Target, a bacterial DUF559 domain-containing protein: MRDLHSRRLVPRARELRGAMTPAERRLWFDLLRSHPVRFRRQVPLLGFILDFYAPSARVCVEVDGASHDSPDAVAYDAERSRGLAGAGIRVLRVRNVEVMRNLPGVAALIESSLRE

Starting minibinder: LEGMTYEERKREIERRRDVLQGRMGRLQIILIHLQKATMALEELARRYPGNEEIKRAARIARKALNDGMKEYNRLYDMVLELDEIEEEDERRQ

Here is the predicted structure of the unmutated complex.
């Protein structure tokens, strides 16, 4: 791999923040923005974009939306999971409906993951 | 950045961001390869648990990966700081 596009591999954070779904916005503004453990949103890392990432805890929280059943989508998710785990990052996946209808439950799951 | 006009600050911020993003992009490529090598060495260490040389190599690789991840995060925090300065300057216009 050459460095020809290395700057383009790290897009500007504010451009990425505009792409958040309603559930991602709720999770950020109502829970993670003010959390004592510092989360960043839409973090480019290891060739992926992480929904919400806390570097100090190496915990990534991702909002799981509509599923993709295509072989390409399944393969991409598997590669992503291996890559993040290989770097020591725990990925907590929360469902869209849980964020919208049960944010306290999502908060409890996040707290449990941060204590591990 | 002190003593600069709005346009001078905007250009300097963009220049600094470009440098940092380039370093992050190159480091990210290195970390992707290092992560794969680290995983491979750790698998070998599990397969051959009596081999101290493989175990040592795996530990060295894991430490290098962890150190590189810390440096990447440091660079990203610097980029975010520049973004905050830029956003504040834009609000003042």
């Amino acid at each position: 791999m050459r460095d020809l596009h290395s700057r383009r591999l790290v897009p500007r954070a504010r451009e990425l923040r505009g792409a958040m779904t309603p559930a991602e916005r709720r999770l950020w503004f109502d829970l993670l923005r003010s959390h004592p453990v510092r989360f960043r949103r839409q973090v480019p890392l290891l060739g992926f974009i992480l929904d919400f990432y806390a570097p100090s805890a190496r915990v990534c929280v991702e909002v799981d939306g509509a599923s993709h059943d295509s072989p390409d989508a399944v393969a991409y998710d598997a590669e992503r999971s291996r890559g993040l785990a290989g770097a020591g990052i725990r990925v907590l996946r929360v469902r869209n409906v849980e964020v919208m209808r049960n944010l306290p439950g999502v908060a409890a799951l996040i707290e449990s993951s941060l204590r591990e | 950045l002190e003593g600069m006009t709005y346009e001078e600050r905007k250009r300097e911020i963009e220049r600094r961001r470009d440098v940092l993003q380039g370093r992050m992009g190159r480091l990210q490529i290195i970390l992707i390869h290092l992560q794969k090598a680290t995983m491979a060495l750790e698998e070998l260490a599990r397969r051959y648990p009596g081999n101290e040389e493989i175990k040592r190599a795996a530990r060295i690789a894991r430490k290098a990966l962890n150190d590189g991840m810390k440096e990447y995060n440091r660079l990203y925090d610097m980029v975010l700081e520049l973004d905050e300065i830029e956003e504040e300057d834009e609000r003042r216009q």

All structures and binding outcomes here are computed, not measured.

## Round 1

Should the binder mutations Q28M+R62Q be avoided?

Prediction: Yes, binding is expected to drop sharply.

In the starting design, Q28 on helix 1 hydrogen-bonds to the backbone of target L46 and G47 and rests against L46. Binder R62 on helix 2 bonds to the backbone of target G86. The variant cannot be placed reliably on the target, so its contacts and each mutation's share of the loss are unknown. The start remains the working design.

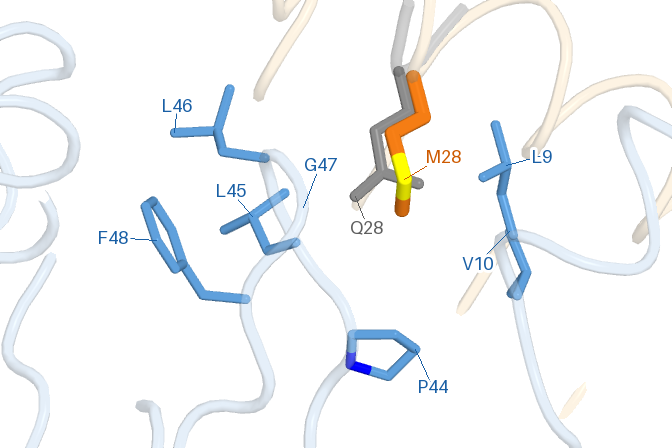
Q28M near target L9, V10 and P44 to F48, with the old side chain gray, the new one orange and target residues blue. These views use one predicted model apiece and draw its polar contacts as dashes; only those that persist from model to model count as bonds in the text.

## Round 2

What happens to binding if G22H+Y76L is introduced?

Prediction: Modelled binding stays about the same.

On helix 1, G22 only grazes target S6 and R7, and H22 finds no lasting contact. On helix 2, Y76 lies against target V43 and P44, whereas L76 meets V10, V43, Y53 and P55. The binder shifts, gaining contacts around target L9 and V10 and losing some at L46, G86 and A87. These changes may offset each other, and neither mutation is kept.

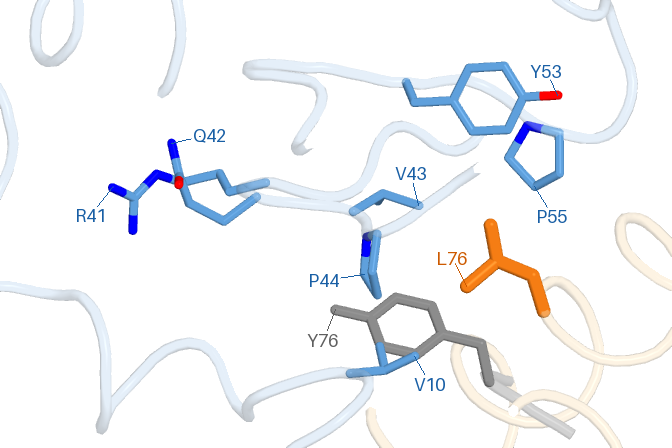
Y76L with target V10, R41 to P44, Y53 and P55.

## Round 3

Is the Q21Y+Q28N variant likely to gain or lose affinity?

Prediction: Likely neither; predicted affinity holds.

Binder Q21, on helix 1, hydrogen-bonds to the backbone of target V10. The larger tyrosine leans on target V10 and R12 and bonds to the backbone of A13. Binder N28, a shorter amide, keeps the backbone bond to target L46 but gives up the packing there and the bond to G47. The working design is unchanged.

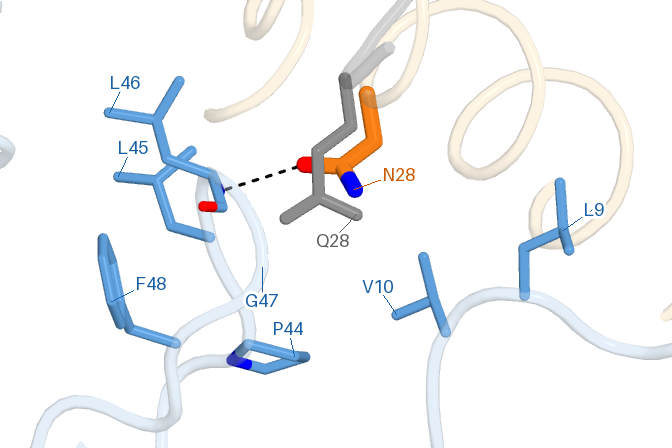
Q28N beside target L9, V10 and P44 to F48.

## Round 4

Does Q28W+L31F undermine what the working design already does well?

Prediction: Yes, it severely undermines computed binding.

Both mutations put bulky rings on helix 1, where Q28 bonds to the backbone of target L46 and G47 and binder L31 just brushes L46. No dependable bound arrangement emerges. Crowding against this target loop is plausible, but neither ring can be singled out, and both are dropped.

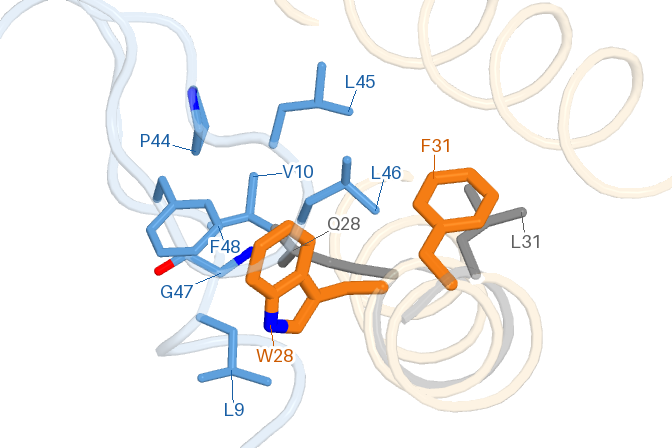
Q28W+L31F overlaid on the working design's pose, near target L9, V10 and P44 to F48.

## Round 5

What is the binding consequence of E14D?

Prediction: None; expected binding is about level.

E14 on helix 1 hardly reaches target R12, while the shorter aspartate forms a salt bridge with it. Meanwhile, binder Q21 loses its bond to the backbone of target V10, which may cancel any benefit. E14 stays.

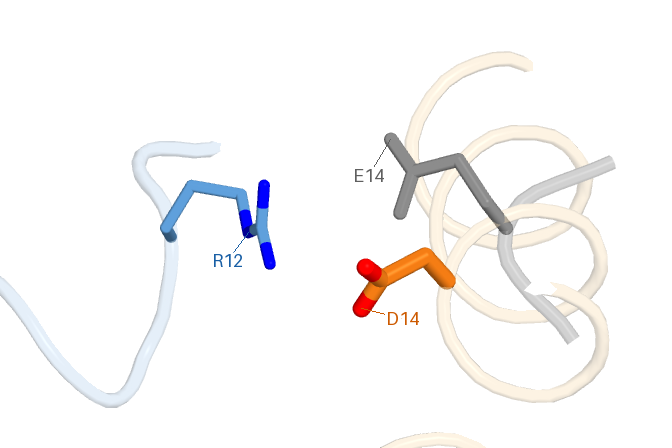
E14D next to target R12.

## Round 6

Is L80F tolerated without loss of affinity?

Prediction: No, predicted affinity falls.

L80 on helix 2 rests against target R40, and so does phenylalanine. Binder Y76 even gains a hydrogen bond to the backbone of target R41, so the contacts do not explain the loss. The working design retains leucine.

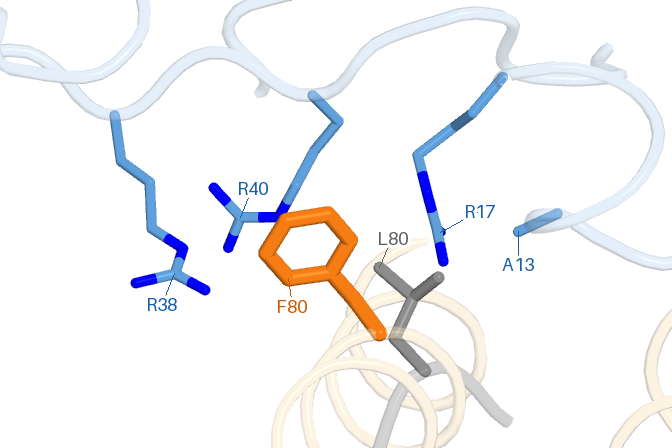
L80F among target A13, R17, R38 and R40.

## Round 7

Should Q21I be avoided?

Prediction: Not necessarily; it is modelled as neutral.

Isoleucine cannot make glutamine's side-chain hydrogen bond to the backbone of target V10, and nestles against that valine instead. Binder R17 picks up a bond to the same backbone, perhaps compensating, while binder Q35 loses touch with target A87. The mutation is not carried forward.

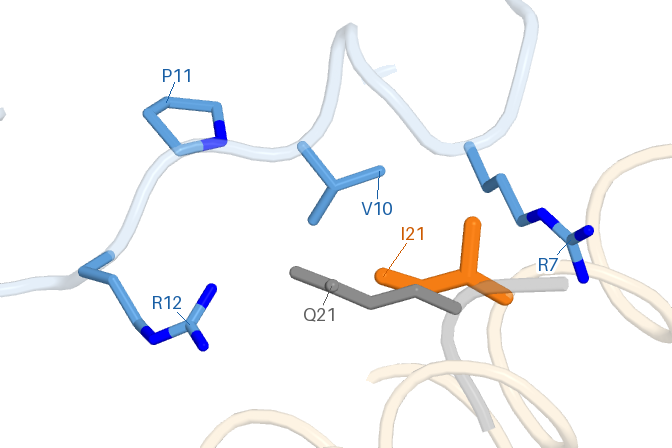
Q21I with target R7, V10, P11 and R12.

## Round 8

What happens to binding when Q35L is introduced?

Prediction: Computed binding increases.

Q35 on helix 1 sits against target G83, G86 and A87 and hydrogen-bonds to the backbone of G83. Leucine gives up the bond, still covers those residues and also reaches target L46. Glycine and alanine leave a shallow, largely nonpolar face on the target helix, which probably suits a hydrophobic side chain better than an amide that must shed water. Q35L joins the working design.

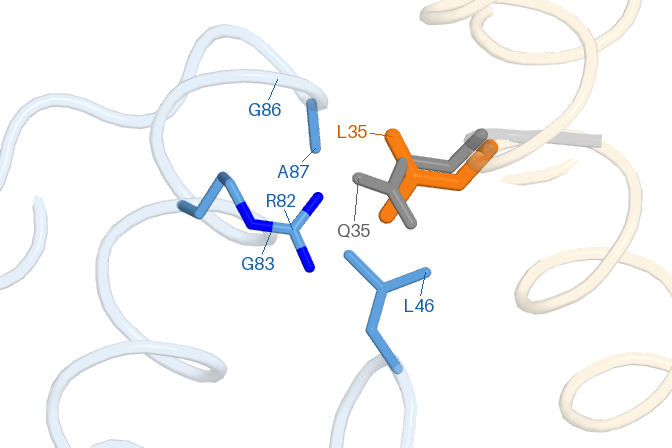
Q35L facing target L46, R82, G83, G86 and A87.

## Round 9

Would R17H+R26M be likely to gain or lose affinity?

Prediction: Probably neither; affinity is expected to hold.

On helix 1, R17 lies against target R12, bringing positive charges together. Histidine keeps the contact without that pairing. However, M26 loses the salt bridge that binder R26 makes with target D3. Elsewhere, binder D83 gains contacts with target R14 and R17. The effects may balance, and the pair is set aside.

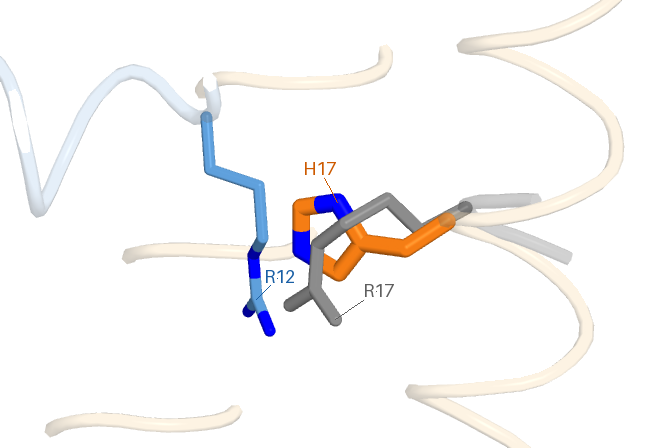
R17H alongside target R12.

## Round 10

Does R17I+N73M undermine the working design's hold on the target?

Prediction: No, it builds on it, improving modelled binding.

Binder I17 touches target R12 without charge repulsion, and binder E14 gains a salt bridge to that arginine. On helix 2, N73 contacts only target P55, whereas the longer, nonpolar methionine spans V43, Y53 and P55. Binder Y76 adds contacts with target A13 and R40, though binder Q28 loses its bond to target L46 and binder L80 leaves target R40.

Relieved repulsion and fuller hydrophobic packing could both contribute, but neither is tested alone. Both mutations enter the working design.

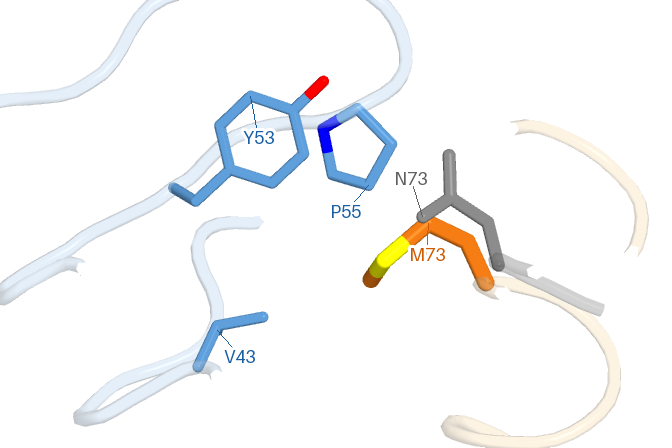
N73M against target V43, Y53 and P55.

## Round 11

Should R62T+M73S be avoided?

Prediction: Yes, predicted binding drops.

Both helix 2 side chains shrink. T62 loses arginine's bond to the backbone of target G86 and has no stable partner. S73 keeps target P55 but lacks methionine's contacts with V43 and Y53. Either loss could matter, and contacts gained elsewhere apparently fall short. R62 and M73 stay.

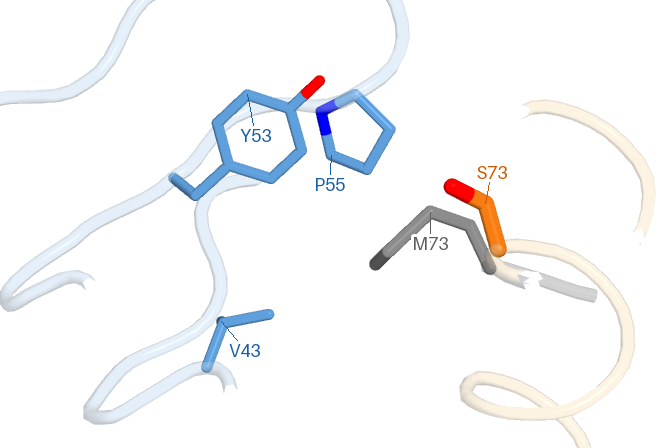
M73S with target V43, Y53 and P55.

## Round 12

If E87D is introduced, what happens to binding?

Prediction: Computed binding stays roughly put.

E87, late in helix 2, forms salt bridges with target R14 and R17. Aspartate keeps the bridge to R17 and touches target A13, while several other contacts rearrange. Retaining the negative charge may be enough beside these arginines. The working design keeps E87.

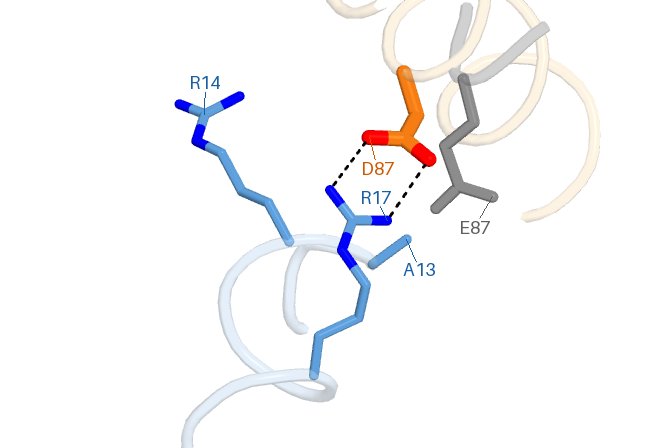
E87D near target A13, R14 and R17.

## Round 13

Is Q28N on its own likely to gain or lose affinity?

Prediction: Likely neither; modelled affinity holds.

In the working design, Q28 now bonds to the backbone of target L9 and G47 and leans on V10. Asparagine keeps the V10 contact and bonds to the backbone of target L46 instead. As in round 3, the shorter amide seems able to serve this loop. It is not adopted.

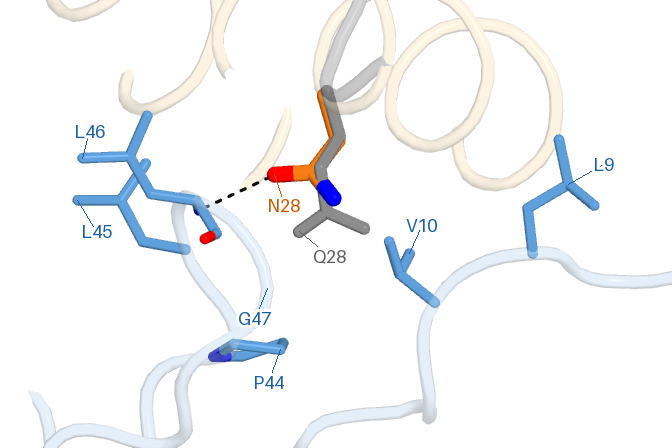
Q28N among target L9, V10 and P44 to G47.

## Round 14

Does Q28H+Y76D undermine what the working design does well?

Prediction: Yes, expected binding is far weaker.

Binder H28 remains well engaged, touching target V10, L45 and L46 and bonding to the backbone of L46 and G47. Binder D76 trades tyrosine's broad contact with target A13, R40, V43 and P44 for a salt bridge to R40. That lost packing is a plausible cause, although the histidine cannot be cleared. Neither mutation is kept.

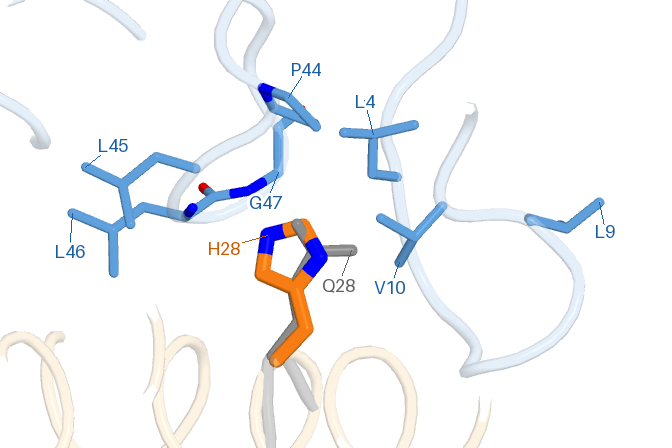
Q28H with target L4, L9, V10 and P44 to G47.

## Round 15

Which word describes the binding consequence of Y76R+D83L?

Prediction: Decline, and the computed loss is large.

Binder R76 touches target V10 and V43 and bonds to the backbone of R41 and Q42, but puts a positive charge where tyrosine covered a partly nonpolar patch beside target R40. Further along helix 2, L83 gives up aspartate's salt bridge with target R12 and contact with R14, only skimming the surface. Other binder contacts with target R12, R38 and R58 vanish too. Both mutations make the binder more positive, which may suit this arginine-rich site poorly. The pair is discarded.

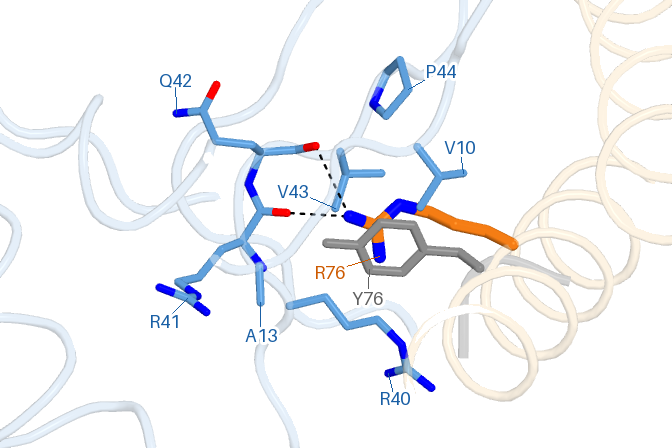
Y76R beside target V10, A13 and R40 to P44.

## Round 16

Is M69R+Y72W tolerated without loss of affinity?

Prediction: No, modelled affinity is lower.

On helix 2, R69 keeps methionine's contacts with target A87 and I89 and adds hydrogen bonds to Y53 and the A87 backbone, but approaches the positive target R58. Binder W72 adds target V10 and V43 to tyrosine's contacts with P44 and L45, yet loses the bond to the P44 backbone. Binder L35 and M73 also lose some packing. Repulsion, the lost bond or extra bulk could be responsible. The working design stands.

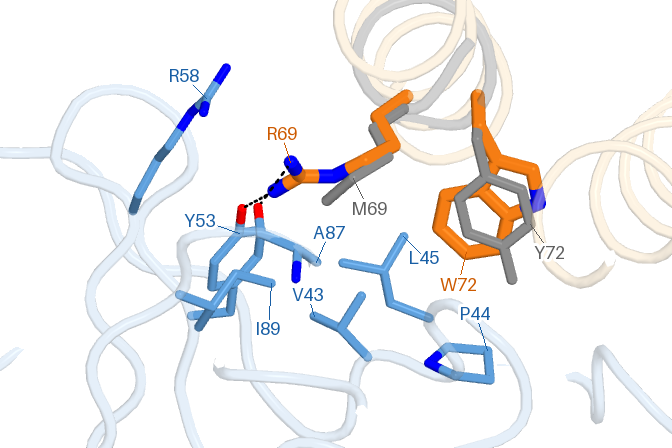
M69R+Y72W with target V43 to L45, Y53, R58, A87 and I89.

## Round 17

Should L80E be avoided?

Prediction: Not necessarily; its expected effect is neutral.

Binder L80 now makes only glancing contact with target A13, R17, R38 and R40. Glutamate forms a salt bridge with target R17, but such pairs compete with water and often add little, which may apply here. L80 stays.

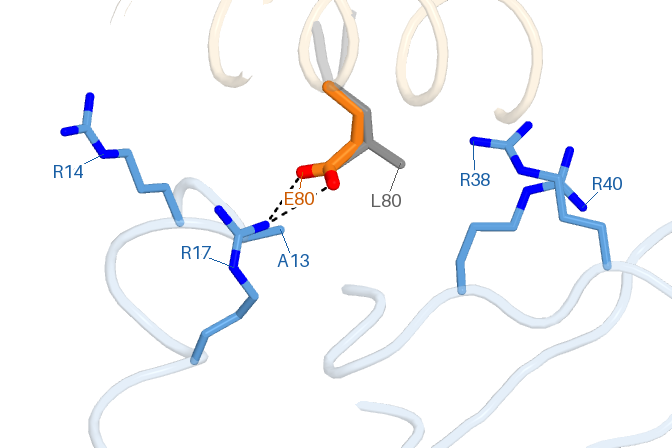
L80E near target A13, R14, R17, R38 and R40.

## Round 18

What happens to binding with N66Y?

Prediction: Computed binding remains about the same.

N66 on helix 2 hydrogen-bonds to target R58. Tyrosine also makes that bond and lies against the arginine, with no evident benefit from the added contact. It is not carried forward.

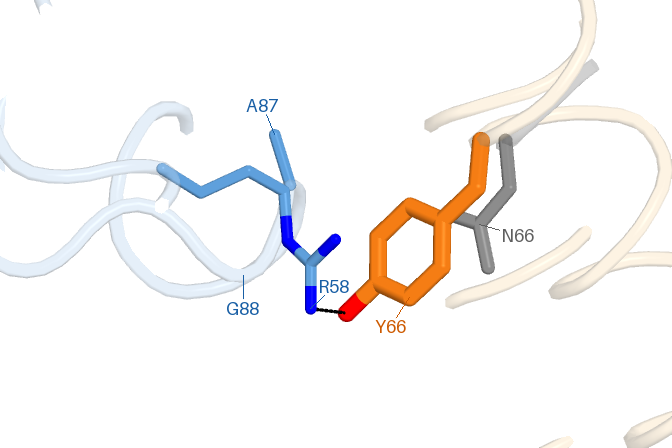
N66Y beside target R58, A87 and G88.

## What this target wants

The best design overall carries R17I+Q35L+N73M and is predicted to bind far better than the start.

Its sequence: LEGMTYEERKREIERRIDVLQGRMGRLQIILIHLLKATMALEELARRYPGNEEIKRAARIARKALNDGMKEYMRLYDMVLELDEIEEEDERRQ

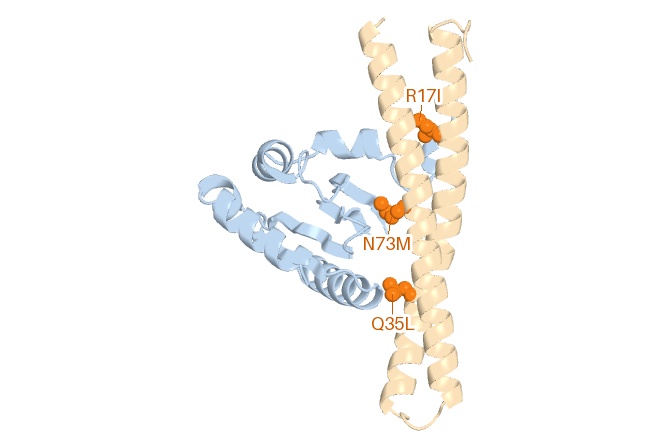
The final complex, with the target pale blue, the binder pale orange and the R17I, Q35L and N73M side chains as orange spheres.

The predictions favor a hydrophobic center shared by both binder helices. Leucine at 35 has the clearest support, covering target L46, G83, G86 and A87. Methionine at 73, against target V43, Y53 and P55, is favored jointly with isoleucine at 17 beside target R12. Binder M24, I29, I32, M39 and M69 supply further packing. Position 76 appears to need an aromatic or aliphatic side chain, such as tyrosine or leucine, over target V43.

Around this center, the favored design hydrogen-bonds to the target backbone through binder Q21, Q28, R62 and Y72, with either amide acceptable at 28. Acidic binder residues at 14, 77, 83, 86, 87 and 90 meet target R12, R14, R17, R38 and R40. Binder positions 21 and 66 allow some variety, and an added salt bridge does not guarantee a gain.

The predictions disfavor phenylalanine at binder position 80. From paired mutations only, they also argue against methionine or a ring at 28, either charge at 76, shortening 62 and 73 together, and combining arginine at 69 with tryptophan at 72.